Variants of a minibinder against a Brucella cytoplasmic protein

The target was a cytoplasmic protein from Brucella, with the sequence: MIAPDELARRIEKSLTDSRLSQPERILRRACRLIRDNKNGAAKEADDLLSQAGYDITAIELVELIGKKPWLLETLITNASQKTNGTGH

The starting minibinder had the sequence: MSLEERVIKEARSSLKSVVKARDKDGRNVYQILFTDGLSIKLSYKTLVNSYNNLSRKIKNYGKKMSETELEEKKTNAEFTRLVLEEIKKQ

Co-folded model of the target and the binder:
């Protein structure tokens, strides 16, 4: 099982290596907040996850992807679908 | 254990159930319950798009992927297929 800060780095790297949509940039920012783990970061990350279309807390996300890193790509797809639902 | 066996084992062991639900905006989604007790809610559109994207990448770039990347994409694709099959039963 991957440590939470290493998982956040892997998520961020996945999102840095491509040209990103706005939902993907929001997800990347949430991941950076999780990695940095500063005061108030968890609440800000929860708000950003909600803005990107996820019904999951930052803690739940880290736990889920830490156990199942293969699921990450589907979560990225979900972000794109929620904000690009008009076909952009 | 071969890559294909690891993929099937991980995908099958991860899925506990799929249940119709609503997201916080009231939209129709599926709640996917994992065997460890965690869950996520994903729309049918996201599940189909994810499966199609994963399948395309495996087909087009699979021979160029590392074994780890290939195993992860195949596991995700197989898991998503199982979720979609479960939805069809409902």

Every structure and binding effect here is a computed prediction, plausible but not measured.

The first design made the mutation T75I in the starting binder, which served as the template, meaning the best design so far. Thr75, in the binder's third helix, rested against the target's Trp70. The design scored about level with the template and was not kept. Ile75 touched the same ring, suggesting that either branched side chain could serve, with or without a hydroxyl.

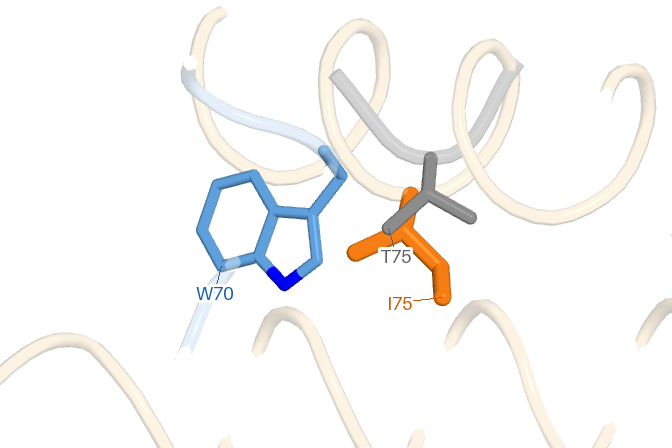
T75I beside the target's Trp70, with the old side chain in gray, the new one in orange and the target residue in blue. Only one of the repeated predictions is pictured each time, with dashes for its possible hydrogen bonds; only those that persist from model to model count as bonds in the text.

T46Q changed a threonine in the binder's second helix that lay against the target's Thr77 and Asn78 and hydrogen-bonded to Asn78. Predicted stability hardly moved, and the template stayed. Gln46 touched only Asn78, without the hydrogen bond, and the binder's Ser50 lost its contact with the target's Thr74. These interactions seemed dispensable.

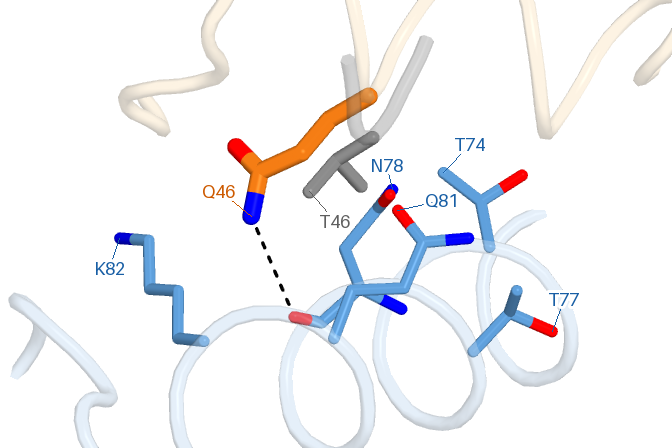
T46Q with the target's Thr74, Thr77, Asn78, Gln81 and Lys82.

In the binder's third helix, Lys73 formed a salt bridge with the target's Glu73. The mutation K73R scored about the same as the template and was set aside. Arg73 made the same bridge, so the positive charge probably mattered more than the group carrying it.

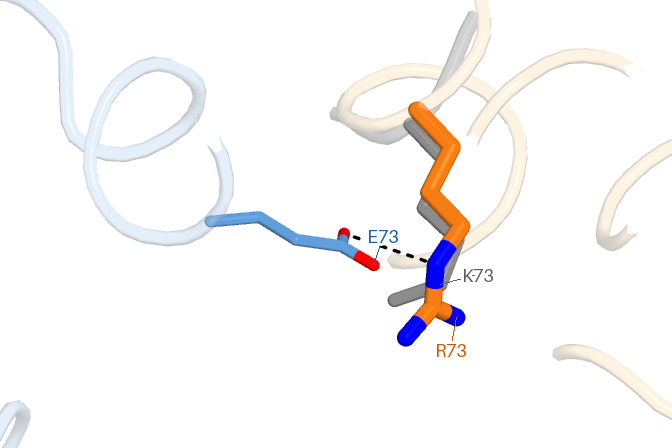
K73R opposite the target's Glu73.

I40L altered a residue on the binder's third strand that packed against the target's Leu75. It was predicted neither to stabilize nor to destabilize the complex, and Ile40 was retained. Leu40 also met Leu75. The two side chains have the same size and hydrophobic character, and this spot apparently accepted either branching pattern.

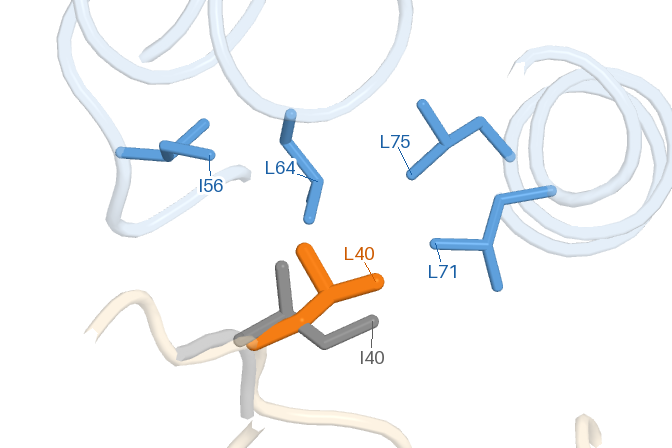
I40L among the target's Ile56, Leu64, Leu71 and Leu75.

The mutation N76M replaced an asparagine in the binder's third helix. Asn76 lay against the target's Trp70 and hydrogen-bonded to that residue's backbone and to the target's Thr74. This design scored far below the template and was dropped. It could not be placed reliably on the target, so its contacts were unknown. Methionine lacks the amide that made those hydrogen bonds, which was a likely cause.

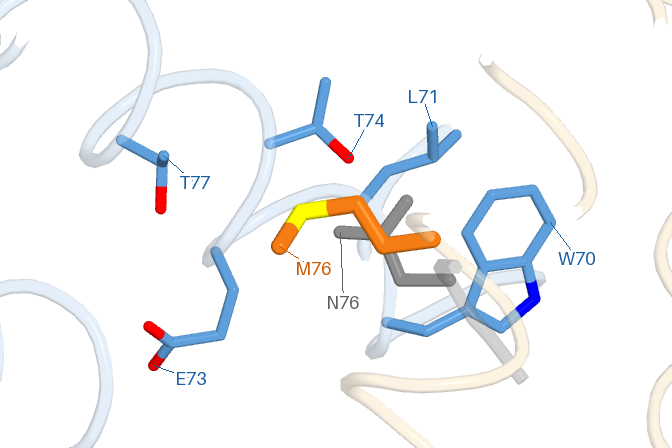
N76M with the target's Trp70, Leu71, Glu73, Thr74 and Thr77.

Ser14, in the binder's first helix, hydrogen-bonded to the target's Lys68 and touched both Lys68 and Trp70. With S14A, predicted stability was essentially unchanged, and the template stood. Ala14 kept only the Trp70 contact. The target's Lys68 traded its salt bridge with the binder's Glu10 for one with Asp36, which may have offset the missing hydroxyl.

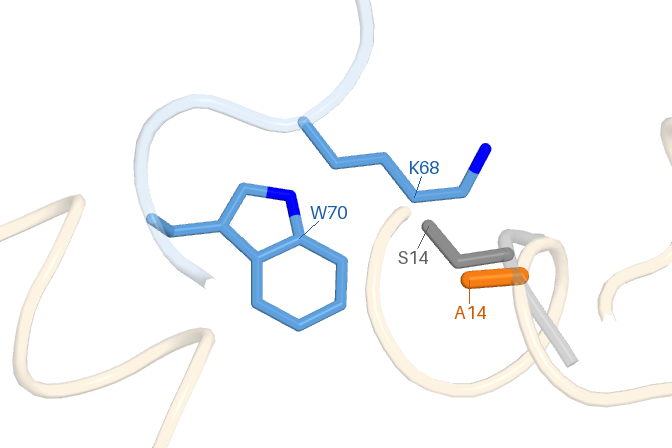
S14A near the target's Lys68 and Trp70.

S14L put a larger hydrophobic residue in place of the same serine, next to the target's Lys68 and Trp70. The design scored on a par with the template and was not adopted. Leu14 and the binder's Phe34 lay against Trp70, while the binder's Glu10 lost its contacts and Asp36 again paired with the target's Lys68. This patch appeared to allow several comparable arrangements.

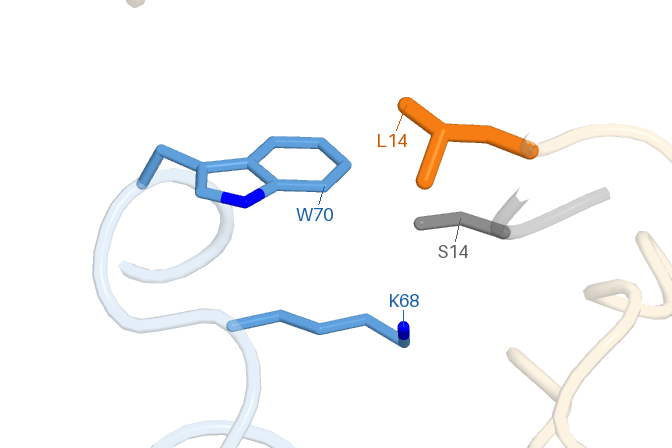
S14L near the target's Lys68 and Trp70.

K45H changed a lysine in the binder's second helix that only grazed the target's Gln81. The mutation was predicted to stabilize the complex, and this design became the template. His45 also just brushed Gln81, and the binder's Thr46 lost contact with the target's Thr77, so the contacts did not explain the gain. Removing a flexible, charged side chain from the rim might have helped.

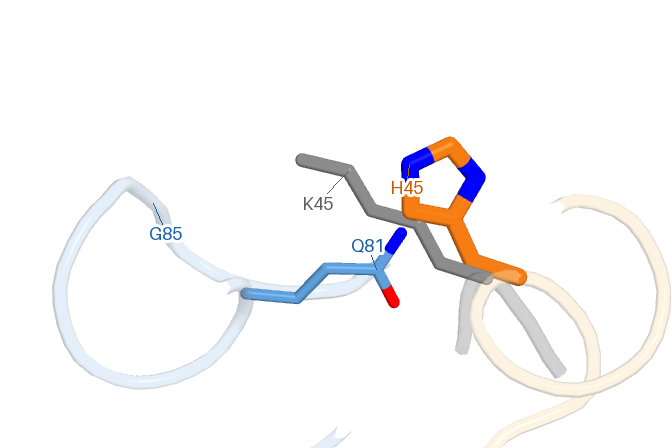
K45H with the target's Gln81 and Gly85.

On the template now carrying His45, N76I replaced the asparagine that hydrogen-bonded to the target's Thr74 and Trp70 backbone. It was predicted to destabilize the complex severely and was rejected. Ile76 still touched Trp70 but made no hydrogen bonds, and the binder's Glu10 let go of the target's Lys68 and Trp70. A hydrophobic side chain here probably left the target's polar groups covered without partners.

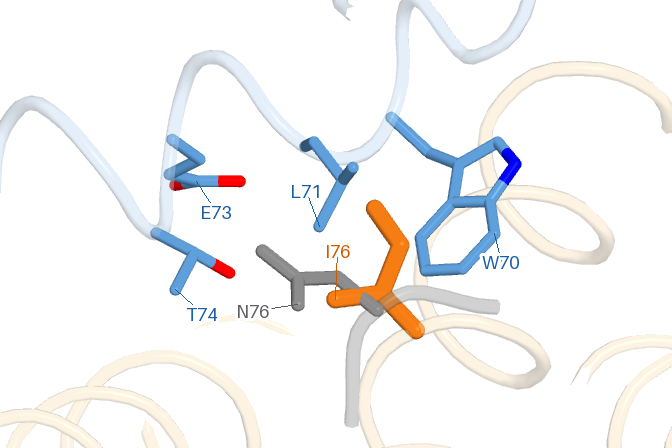
N76I with the target's Trp70, Leu71, Glu73 and Thr74.

Leu42, on the binder's third strand, sat against the target's Thr74 and Asn78. The design with L42K scored far below the template, so the leucine stayed. Lys42 touched only Asn78, the binder's Thr46 lost its hydrogen bond to that residue, and the binder's Leu38 parted from the target's Glu63. A charge is costly to shield from water without an acidic partner, which may have been the trouble.

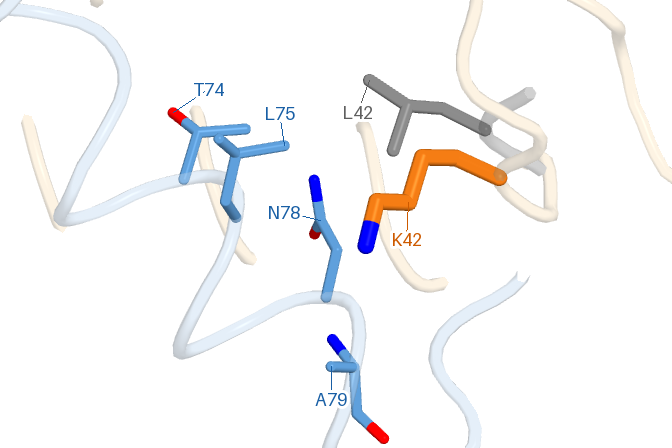
L42K with the target's Thr74, Leu75, Asn78 and Ala79.

E72H exchanged a glutamate in the binder's third helix that leaned on the target's Trp70. No appreciable change in stability was predicted, and the mutation was left behind. His72 reached the target's Pro69 as well as Trp70, but the wider contact seemed to add little.

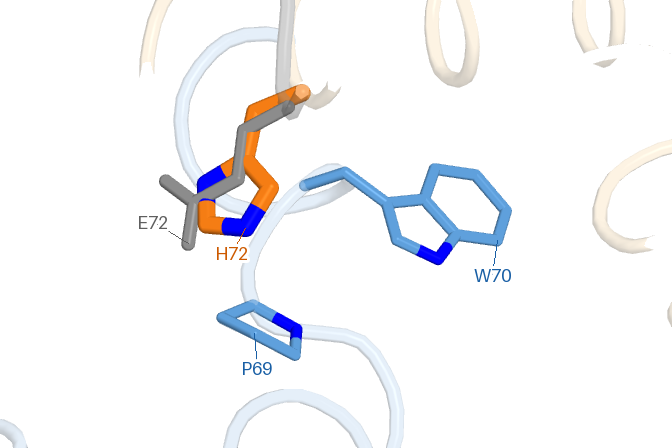
E72H beside the target's Pro69 and Trp70.

In the current template, the binder's Thr46 touched the target's Asn78 and hydrogen-bonded to Asn78 and Gln81. The T46Y design scored below the template and was discarded. Tyr46 spread across the target's Thr74, Thr77, Asn78 and Gln81 and hydrogen-bonded to the backbone of Thr74 and Asn78, so a shortage of contacts did not explain the result. Since flexible glutamine had been tolerated earlier, the bulky, rigid ring may have fitted awkwardly against this helix.

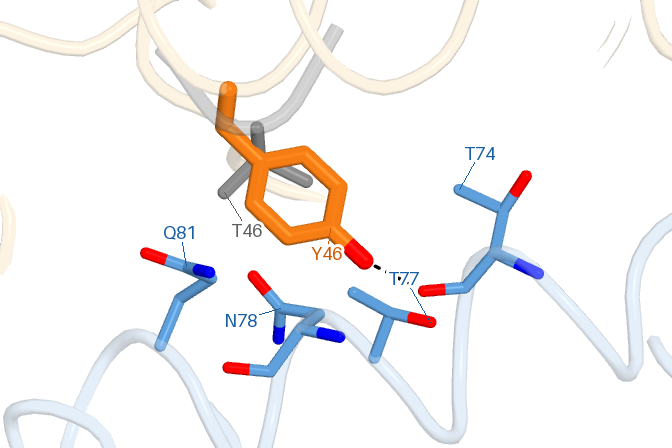
T46Y along the target's Thr74, Thr77, Asn78 and Gln81.

L42A shortened the binder leucine that met the target's Thr74 and Asn78. The design scored about even with the template, which remained in place. Ala42 scarcely reached Asn78, but a backbone hydrogen bond appeared between the binder's Lys41 and that residue. Leucine's bulk thus seemed expendable, suggesting that L42K had suffered from what lysine introduced.

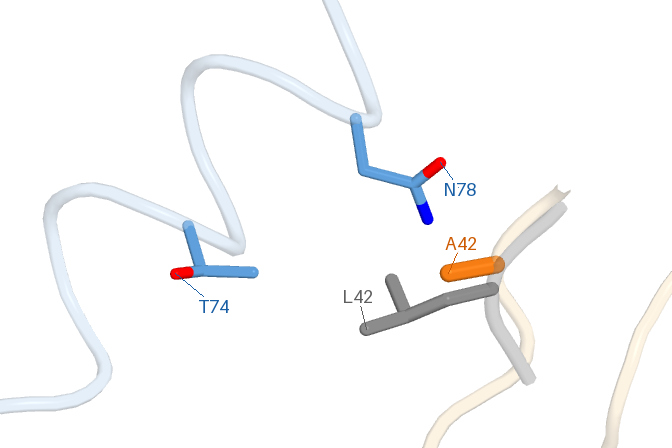
L42A with the target's Thr74 and Asn78.

Lys57, in the binder's second helix, formed a salt bridge with the target's Glu73. The mutation K57N was predicted to destabilize the complex and was not carried forward. Shorter and uncharged, Asn57 made only marginal contact with Glu73. With no other contacts changing, the lost charge pair was the likeliest reason.

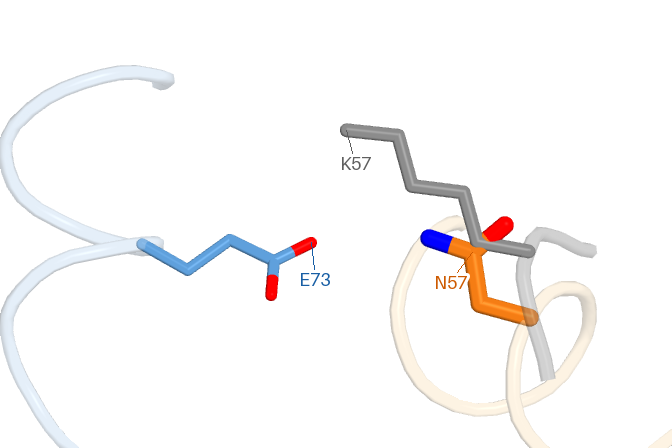
K57N opposite the target's Glu73.

E72Y placed a large aromatic ring where the binder's Glu72 touched the target's Trp70. This design scored much like the template and did not replace it. Tyr72 covered the target's Pro69 and Trp70, as histidine had. Elsewhere, the binder's Leu54 met the target's Glu73, and the binder's Glu10 lost its bridge to the target's Lys68. Reaching Pro69 again appeared to bring no net benefit.

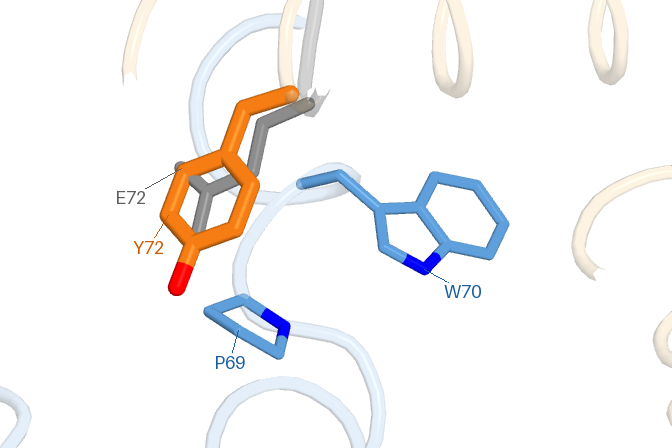
E72Y beside the target's Pro69 and Trp70.

E10M changed a glutamate in the binder's first helix that paired with the target's Lys68 and both touched and hydrogen-bonded to its Trp70. The predicted effect was neutral, and Glu10 was kept. Met10 only skimmed Trp70, and the binder's Ser14 lost contact with Lys68. The binder's Asp36 moved its salt bridge from the target's Lys67 to Lys68, perhaps making up the difference.

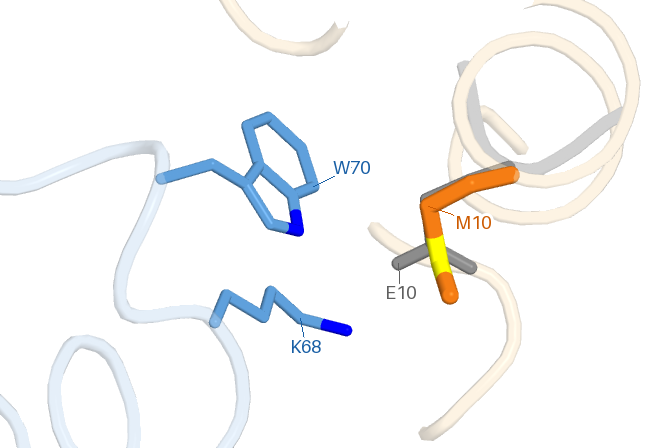
E10M near the target's Lys68 and Trp70.

N76E put a longer, acidic residue in place of the binder asparagine that bonded to the target's Trp70 backbone and Thr74. A large destabilization was predicted, and the template held. Glu76 touched the target's Trp70, Leu71 and Glu73 and hydrogen-bonded to Thr74, including its backbone, but the bond to the Trp70 backbone was gone. The binder also lost the Lys73 salt bridge and the Thr46 hydrogen bonds. Unlike an amide, a carboxylate cannot donate a hydrogen bond to a backbone carbonyl, and its charge probably sat poorly beside the target's Glu73.

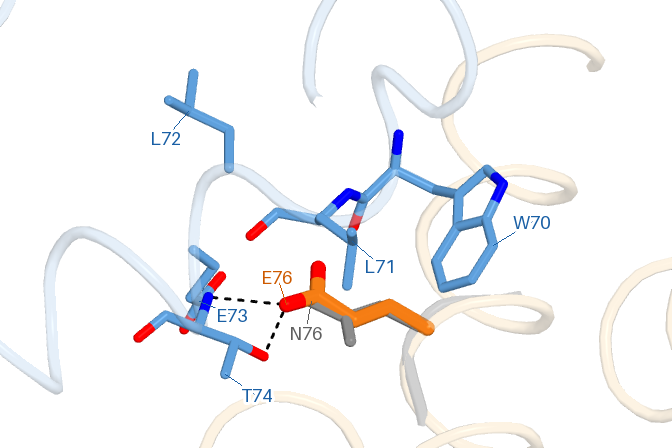
N76E with the target's Trp70, Leu71, Leu72, Glu73 and Thr74.

On the binder's third strand, Leu38 lay against the target's Glu63 and Leu64. The L38Q design scored above the template and took its place. Gln38 kept the Leu64 contact and hydrogen-bonded to the target's Glu63 backbone and to Lys68. That lysine left the binder's Glu10 and Ser14 and paired with Asp36. Similar shifts of Lys68 had accompanied neutral mutations, so the gain more likely came from glutamine's own hydrogen bonds.

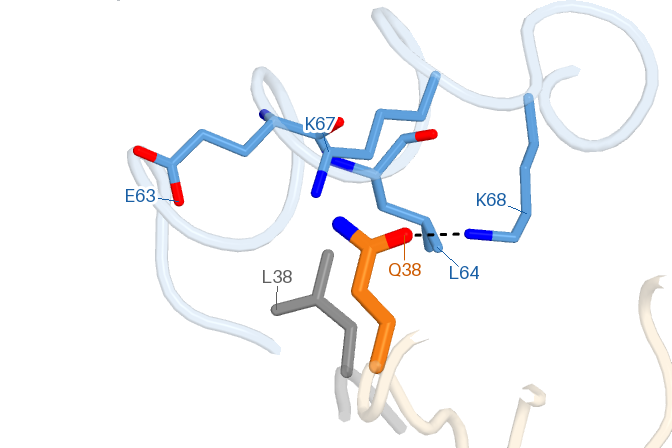
L38Q with the target's Glu63, Leu64, Lys67 and Lys68.

The best design overall carried K45H and L38Q. It scored far above the starting binder, and its interface was predicted with confidence. Its sequence was: MSLEERVIKEARSSLKSVVKARDKDGRNVYQILFTDGQSIKLSYHTLVNSYNNLSRKIKNYGKKMSETELEEKKTNAEFTRLVLEEIKKQ

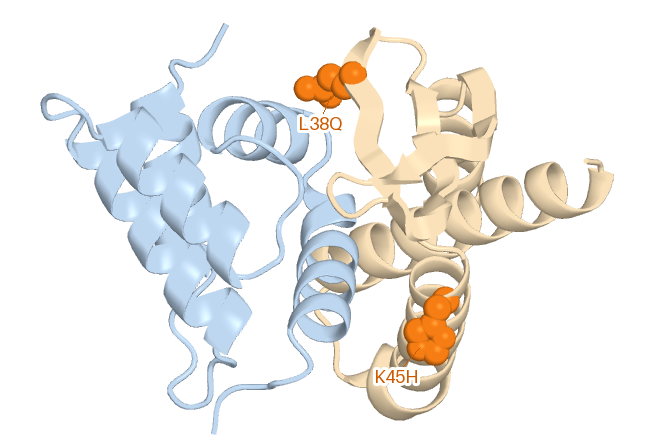
The final complex, with the target in pale blue, the binder in pale orange and the side chains changed by L38Q and K45H as orange spheres.

Taken together, the predictions favored a binder that surrounded the target's Trp70 and met the nearby polar groups with well-matched partners. The most demanding binder position tested was 76, where asparagine bonded to the target's Trp70 backbone and Thr74, and where methionine, isoleucine and glutamate all scored far lower. The predictions also favored a long, positive side chain at 57 to reach the target's Glu73, glutamine at 38 to combine packing with hydrogen bonding, and histidine over lysine at 45, for reasons the contacts left unclear.

Other binder positions were more forgiving. Around the target's Trp70, positions 10, 14, 72 and 75 accepted every single mutation tried, while the binder's Phe79 also touched the ring but was never varied. Position 40 took either isoleucine or leucine, and position 73 either lysine or arginine. The predictions argued against replacing Asn76, against a short neutral residue at 57, and against lysine at 42 or tyrosine at 46. Extra contact alone was no guide to predicted stability, which seemed to depend more on suiting each side chain's charge, reach and hydrogen bonding to the target groups it faced.